Tuning a nanobody against a DUF6624 protein

The target, a DUF6624 domain-containing protein from Streptomycetaceae: MADHVDEGLRTELLARMDRDQQAREALGPAATDEEWARVNAVDADNTPWIMTVIAARGWPGRSLVGDDGATAAWLLVQHAPLEAQLTALPLLASAVAVGDAAFRDFAWLLDRIRMRQQLPQVFGSQFTRDRPSDPWQVYPMEKPEAAVDALRAAIGVDRVDTTRGILNPGT

The starting nanobody: DVQLVESGGGVVQPGGSLRLSCVASGYAISYFEMGWYRQAPGKEREKVAHIFEDGSTNYADSAKGRFTISRDESKNTVYLQMNSLRPEDTAAYYCRATFLGYDVFYWGQGTLVTVSS

This is the structural model for those sequences.
Amino acid sequence: MADHVDEGLRTELLARMDRDQQAREALGPAATDEEWARVNAVDADNTPWIMTVIAARGWPGRSLVGDDGATAAWLLVQHAPLEAQLTALPLLASAVAVGDAAFRDFAWLLDRIRMRQQLPQVFGSQFTRDRPSDPWQVYPMEKPEAAVDALRAAIGVDRVDTTRGILNPGT
Amino acid sequence: DVQLVESGGGVVQPGGSLRLSCVASGYAISYFEMGWYRQAPGKEREKVAHIFEDGSTNYADSAKGRFTISRDESKNTVYLQMNSLRPEDTAAYYCRATFLGYDVFYWGQGTLVTVSS
């Protein structure tokens, strides 16, 4: 058997990722309560579903759902409540260790968890701002930016400054 | 600034081919999930094809076997090769770049494809 992909699960993951991204794309710079409520409703629907999948199948990695399905699974967990993220993190780590998930996805989830726990982040993936008109600023990092850039290079991710530039385009 | 400019649309007969191009500026396209979407008159915009940062691809059922998404990083360009075109492929086609995980989306202006005899 050359193909172990669960196409039904892959298709559902991609559909849920689309709904997640459509709701977030609809947010404007001064997002309304109704727009946020739509995002929250999408997340509230996706979270119990993805956590049921994880409980039944483990982390849905590349071998189970393809590269795109694995990215979708990470994104749904990235937007889940802290307790779900904490449950998923060691399973994602194990998938990465055997090449079944991207190290970037683990790094981003770890940083999200650390930020939500009010701890400095490791990979500089998380950015914050106080107001929609403010530039995005990197959330405090455990190490100086040069050392964080070395960690990012080791996992194939570009410098923090690249992320900063994409998030804060000039005109 | 990330800007996307589509080209290559036009009028073709059924069974014909077109290649759409999406030239990005500002940042390398490898930083983004790149995709082609289309919107026919009176219909919702729908996914046609995606290419992820790592080069993996995904297609809508309506596109499988006929359309191919590809990229040329040296030209910072994403392509959609469309073969065996049908009247139902008539739509405005849009290129999208997503900075995945950050809720940042860039769209091109679109290019019109008309398939008619």
């Amino acid at each position: 058997m050359a193909d172990h992909v669960d196409e039904g699960l892959r298709t559902e993951l991609l559909a849920r990722m689309d709904r997640d991204q459509q709701a977030r794309e609809a947010l404007g710079p001064a997002a309304t309560d109704e727009e946020w409520a739509r995002v929250n409703a999408v997340d509230a629907d996706n979270t119990p579903w993805i956590m049921t999948v994880i409980a039944a199948r483990g982390w849905p990695g590349r071998s189970l759902v393809g590269d795109d399905g694995a990215t979708a699974a990470w994104l749904l967990v990235q937007h889940a409540p802290l307790e779900a993220q904490l449950t998923a993190l060691p399973l994602l780590a194990s998938a990465v260790a055997v090449g079944d998930a991207a190290f970037r996805d683990f790094a981003w989830l770890l940083d999200r968890i650390r930020m939500r726990q009010q701890l400095p982040q490791v990979f500089g993936s998380q950015f914050t701002r106080d107001r929609p008109s403010d530039p995005w600023q990197v959330y405090p990092m455990e190490k100086p930016e040069a050392a964080v850039d070395a960690l990012r290079a080791a996992i194939g991710v570009d410098r923090v400054d690249t992320t900063r530039g994409i998030l804060n385009p000039g005109t | 600034d990330v800007q996307l400019v589509e080209s290559g649309g036009g009028v073709v007969q059924p069974g014909g081919s077109l290649r759409l191009s999406c030239v990005a500026s500002g940042y390398a396209i490898s930083y983004f999930e790149m995709g082609w979407y289309r919107q026919a008159p009176g219909k919702e915009r729908e996914k046609v094809a995606h290419i992820f940062e790592d080069g993996s691809t995904n297609y809508a059922d309506s596109a499988k076997g006929r359309f191919t998404i590809s990229r040329d990083e040296s030209k910072n360009t994403v392509y959609l090769q469309m073969n065996s075109l049908r009247p139902e492929d008539t739509a405005a086609y849009y290129c999208r770049a997503t900075f995945l995980g950050y809720d940042v989306f860039y769209w091109g202006q679109g290019t019109l494809v008309t398939v008619s005899s």

The site is mostly helical. The nanobody's CDR1 loop lies against target Asp158, Thr162 and Ile166, while CDR2 faces target Met17, Asp67, Asp68 and Thr71. CDR3 reaches a hydrophobic stretch that includes target Trp74, Leu75, Trp108 and Leu167, along with the polar Gln21, Arg24 and Glu25.

All structures and binding effects here are computed rather than measured, so they may be mistaken. Numbering runs sequentially along each chain, without an antibody scheme. Mutations are always in the nanobody, and each candidate is built on and compared with the best design so far.

1. Predicted annotation for Phe32Tyr/Phe52Val: affinity-reducing. Tyr32 touches target Ile166 just as the phenylalanine does. Phe52 spans target Met17, Asp68 and Thr71, but the smaller valine reaches only Asp68. That lost coverage is a plausible cause, although the paired mutations cannot be judged separately.

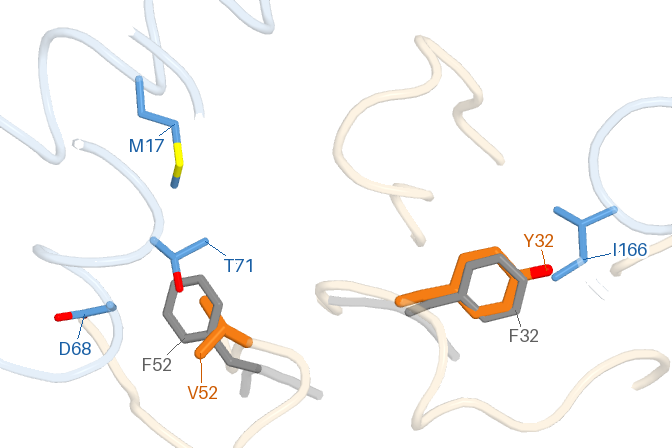
Phe52Val and Phe32Tyr with target Met17, Asp68, Thr71 and Ile166, showing old side chains in gray, new ones in orange and target residues in blue. Throughout, dashed lines are the polar contacts of just the one model drawn; the description keeps to bonds found in a majority of the models.

2. The predicted outcome of Phe105Asn is a large loss of binding. Phe105 rests against target Gln21 and Glu25, whereas the asparagine has no reliably modelled position. Even polar side chains have carbon stems, and these probably suit a broad ring better than a small amide.

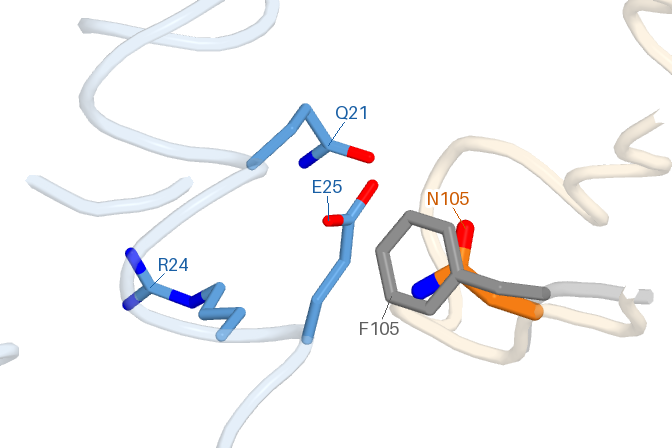
Phe105Asn beside target Gln21, Arg24 and Glu25.

3. Per the model, Asp54Asn/Val104Leu probably boosts affinity. Asp54 puts a negative charge near target Asp67, while the neutral asparagine settles against it. Val104 only grazes target Leu167, and the longer leucine reaches both Ile166 and Leu167. Either could help, and both are carried forward.

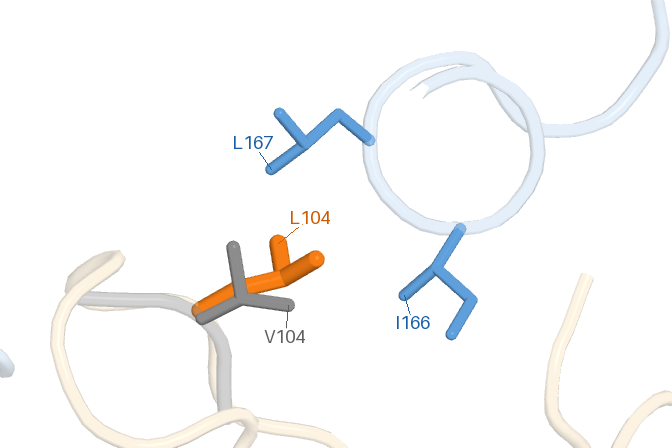
Val104Leu beside target Ile166 and Leu167.

4. Predicted annotation for Asn58Thr/Phe105Gln: strongly affinity-reducing. Thr58 meets target Leu14 and Asp68, which the asparagine only brushes. Gln105 stays against target Glu25 and hydrogen-bonds to the Gln21 backbone, but nanobody Arg96 loses its salt bridge to Glu25. Given candidate 2, the missing ring is the likelier culprit.

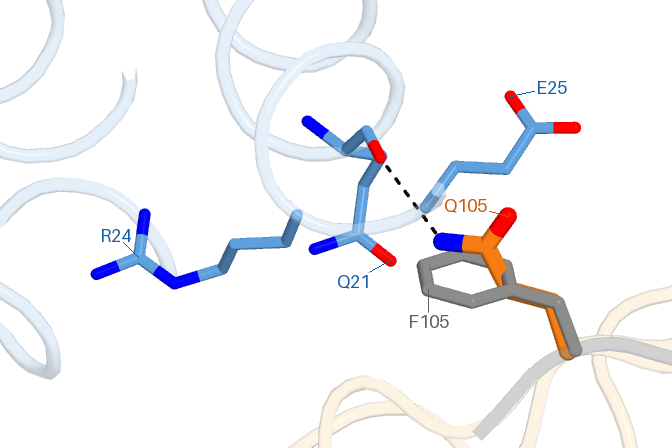
Phe105Gln with target Gln21, Arg24 and Glu25.

5. The expected outcome of Asp103Tyr is a loss of binding. Asp103 forms a salt bridge with target Arg24. Tyrosine keeps touching Arg24 and adds target Leu27, but the extra surface apparently does not repay the lost charge pair.

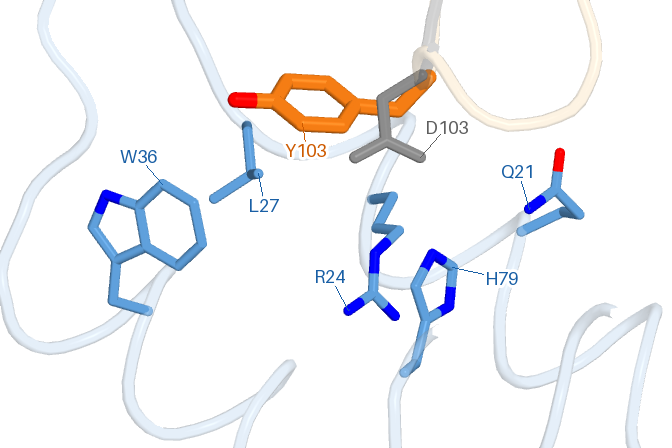
Asp103Tyr near target Gln21, Arg24, Leu27, Trp36 and His79.

6. Per the model, Asn58Trp/Leu100Gly probably lowers affinity sharply. Trp58 gains a hold on target Leu14. Gly100 keeps the backbone hydrogen bond to target Arg104 but gives up the leucine's contacts with target Met17, Trp74 and Leu75. Emptying that hydrophobic spot is likely costly, though the tryptophan may share the blame.

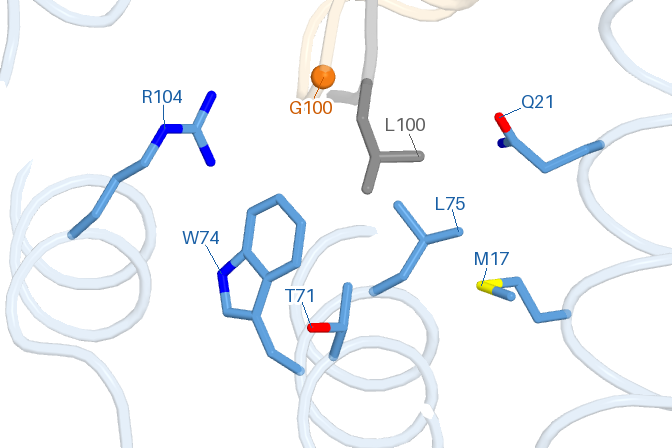
Leu100Gly among target Met17, Trp74, Leu75 and Arg104.

7. Predicted annotation for Thr98Leu: affinity-reducing. Both side chains only skim target Gln21, so the local contacts explain little. Elsewhere, nanobody Asp103 gains a hydrogen bond to Gln21 and nanobody Arg96 loses its salt bridge to target Glu25, hinting at a shift in CDR3.

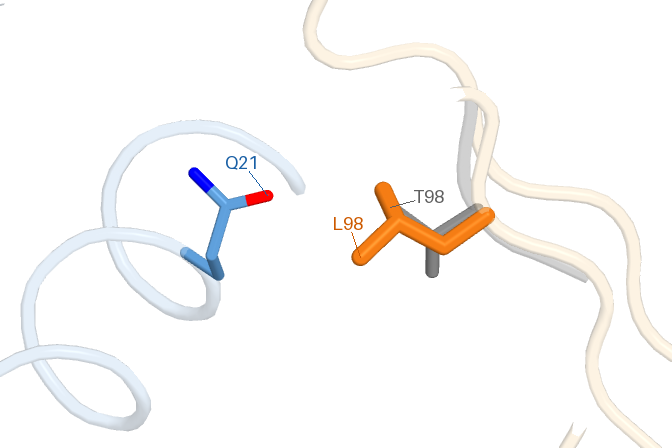
Thr98Leu next to target Gln21.

8. The computed outcome of Gly101Val is a large loss of binding. The glycine makes only glancing contacts, while valine presses against target Trp74, Arg104 and Trp108. Yet nanobody Phe99 loses target Thr163 and Leu167, and nanobody Phe32 loses target Ile166. The added bulk seems to push other residues out of place.

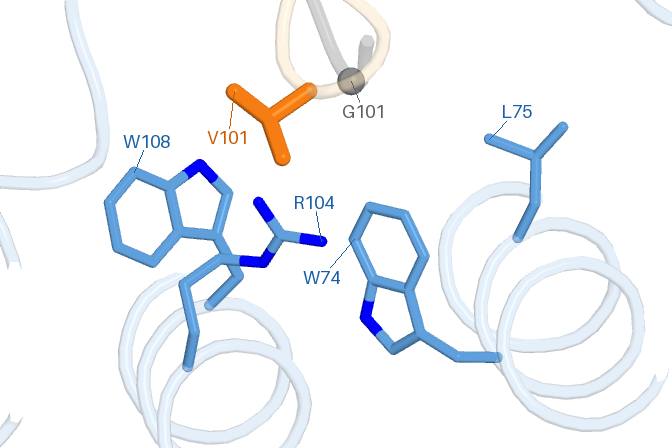
Gly101Val among target Trp74, Leu75, Arg104 and Trp108.

9. Per the model, Tyr31Thr probably leaves affinity about the same. Tyr31 hydrogen-bonds to target Asp158 and lies against Thr162 and Ile166, whereas threonine scarcely reaches Ile166. These contacts appear to be worth less than they look. With nothing gained, the tyrosine stays.

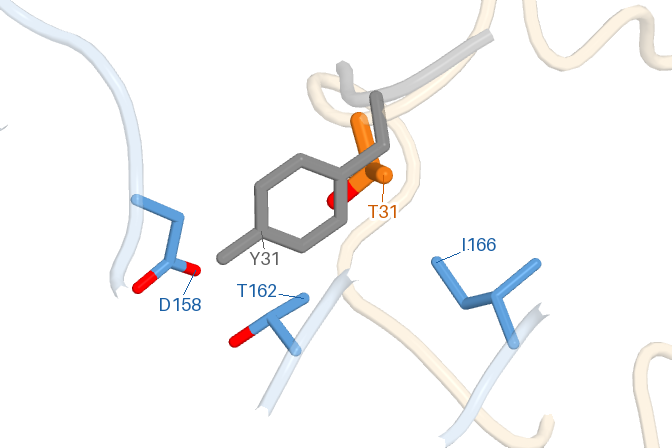
Tyr31Thr near target Asp158, Thr162 and Ile166.

10. Predicted annotation for Tyr102Leu/Leu104Tyr: strongly affinity-reducing. Tyr102 sits among target Trp108, Ser125, Thr163 and Leu167, hydrogen-bonding to Trp108 and the Ser125 backbone. Leucine retains only the Leu167 contact. Tyr104 keeps target Leu167 and trades Ile166 for Pro169. The lost network at 102 is the natural suspect, but this pair cannot prove it.

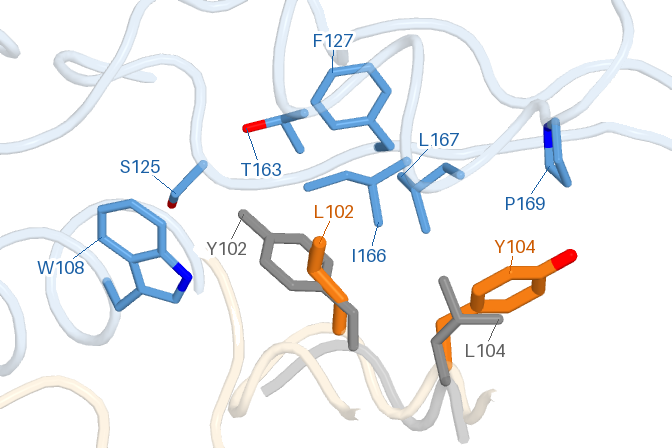
Tyr102Leu and Leu104Tyr with target Trp108, Ser125, Thr163, Ile166, Leu167 and Pro169.

11. The predicted outcome of Asn58Gly is a gain in binding. Asn58 brushes target Arg10, Leu14 and Asp68, and glycine only the last. The gain may come from making room, since nanobody His50 now lies against Leu14 and Asp68 and hydrogen-bonds to Asp68. Gly58 joins the best design so far.

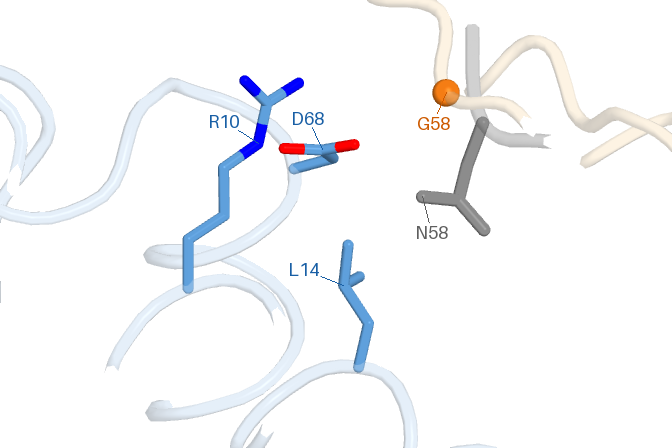
Asn58Gly near target Arg10, Leu14 and Asp68.

12. Per the model, Glu33Asp probably raises affinity. Glu33 has no stable contact with the target, and aspartate only grazes target Met17. The shorter side chain may let CDR2 seat better: its Phe52 reaches target Leu14, Asn54 hydrogen-bonds to target Thr71, and Ser56 to the backbone of target Asp68. Asp33 is kept.

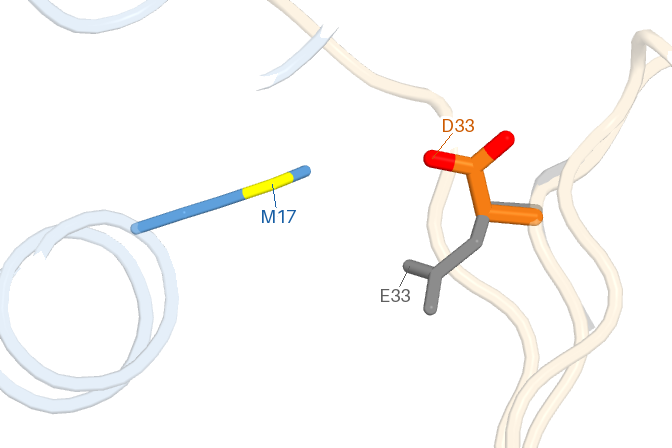
Glu33Asp beside target Met17.

13. Predicted annotation for Ser56Asn: strongly affinity-reducing. Ser56 nestles against target Asp67 and Asp68, while asparagine touches and hydrogen-bonds to Asp67 alone. Nanobody Phe52, Asn54 and Thr57 also lose their links to target Leu14, Thr71 and Arg10, respectively. The larger side chain may be unseating the loop.

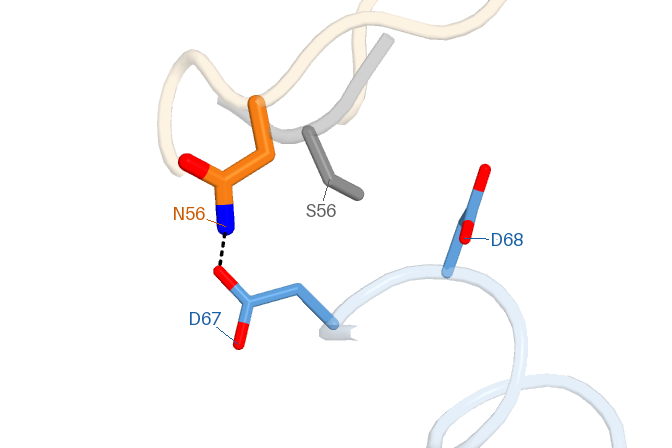
Ser56Asn against target Asp67 and Asp68.

14. The expected outcome of Asn54Asp is no real change in binding. The reversal puts a negative charge back near target Asp67 and removes the hydrogen bond to target Thr71, as well as that from nanobody Ser56 to target Asp68. Neither bond seems decisive alone or together. Asn54 stays.

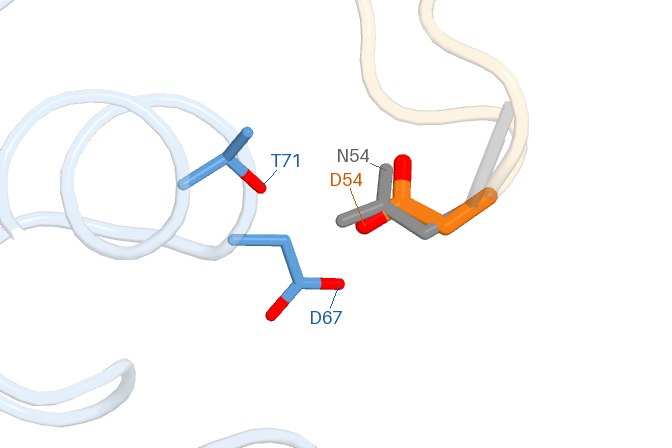
Asn54Asp near target Asp67 and Thr71.

15. Per the model, Phe52Tyr probably lowers affinity sharply. Phe52 covers target Leu14, Met17, Asp68 and Thr71, but tyrosine holds only Met17 and Asp68, and nanobody His50 also slips off Leu14. The site may have no room for a hydroxyl. Together with candidate 1, this suggests a close fit to phenylalanine.

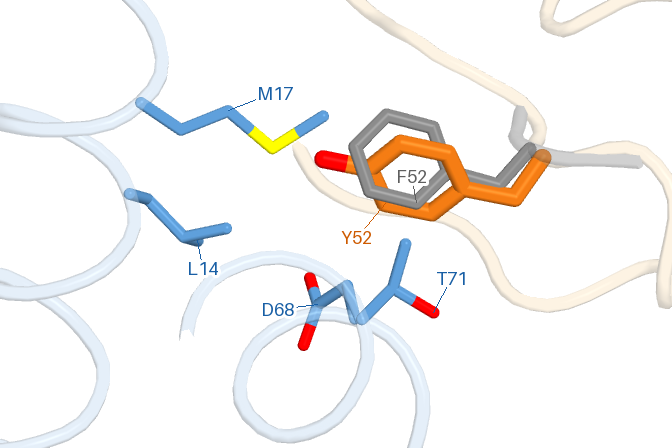
Phe52Tyr among target Leu14, Met17, Asp68 and Thr71.

16. Predicted annotation for Phe32Leu/His50Arg: strongly affinity-reducing. Leu32 loses the ring's contact with target Ile166, and nanobody Tyr31 comes away from it too. Arg50 abandons the histidine's contacts with target Leu14 and Asp68 in favor of Met17 and a salt bridge to Asp18. Either mutation could be responsible.

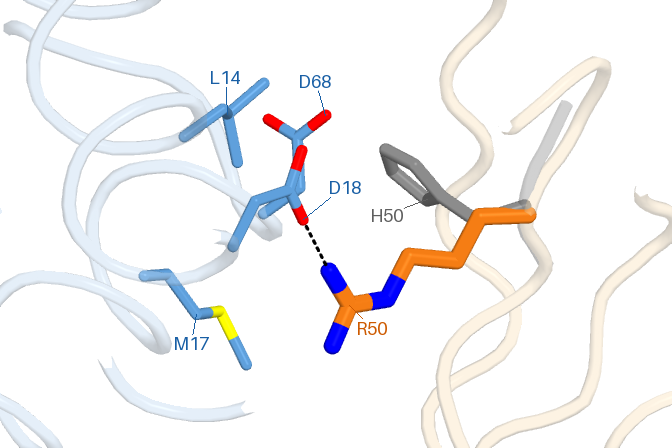
His50Arg with target Leu14, Met17, Asp18 and Asp68.

17. The computed outcome of Leu104Val is essentially unchanged binding. Leucine contacts target Ile166 and Leu167, while valine only brushes Leu167. Leu104 stays, but each half of candidate 3 has now been reversed with little effect, so neither can claim that gain alone.

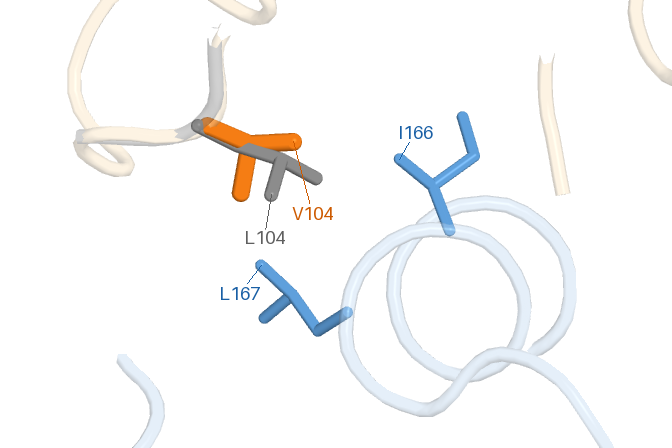
Leu104Val beside target Ile166 and Leu167.

18. Per the model, Phe32Ile probably lowers affinity a great deal. Isoleucine fails to keep the ring's contact with target Ile166, and nanobody Tyr27 loses its hydrogen bonds to the backbone of target Gly165 and Ile166. Phe32 may therefore brace CDR1 as well as touch the target, which would also fit candidate 16.

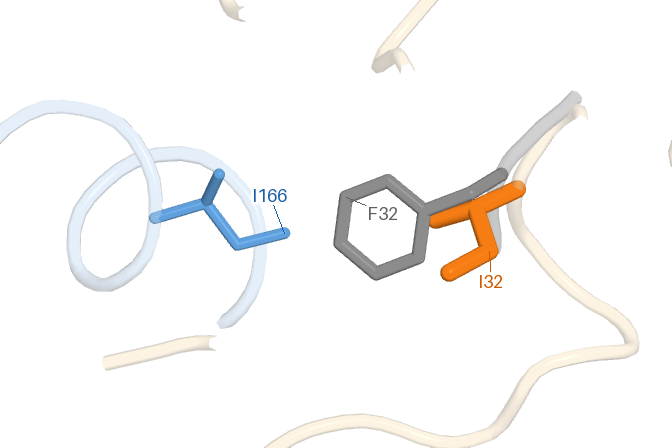
Phe32Ile next to target Ile166.

The best design overall is candidate 12, carrying Glu33Asp/Asp54Asn/Asn58Gly/Val104Leu. It has a confidently modelled interface and is predicted to bind far better than the start.

The final nanobody: DVQLVESGGGVVQPGGSLRLSCVASGYAISYFDMGWYRQAPGKEREKVAHIFENGSTGYADSAKGRFTISRDESKNTVYLQMNSLRPEDTAAYYCRATFLGYDLFYWGQGTLVTVSS

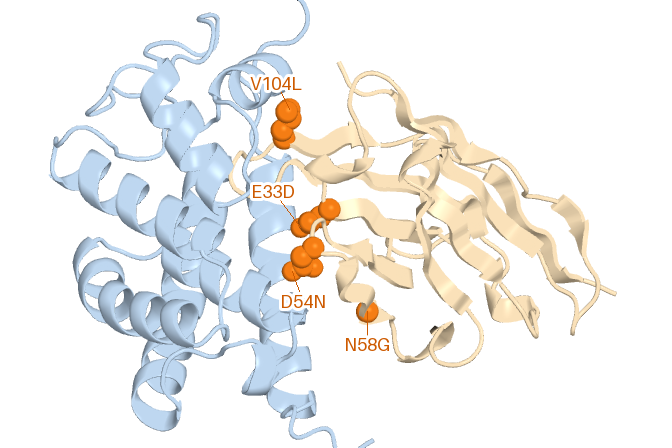
The whole final complex, with the target in pale blue, the nanobody in pale orange and the side chains that differ from the start as orange spheres.

So what does this target want? The predictions favor phenylalanine at three nanobody positions: 32 against target Ile166, 52 across target Leu14, Met17 and Thr71, and 105 over target Gln21 and Glu25. They also favor an acidic residue at 103 to pair with target Arg24. Leu100 on the target's hydrophobic patch, Tyr102 at target Trp108 and Ser125, and His50 at target Asp68 look worth keeping, though each was only replaced alongside another mutation.

Around these anchors, the predictions favor small side chains: Asp33, Ser56, Gly58, Thr98 and Gly101. Positions 31, 54 and 104 tolerate the single replacements tried. The things to avoid are removing the key rings, adding a hydroxyl at 52, giving up the charge at 103, and adding bulk that gains a local contact while displacing its neighbors.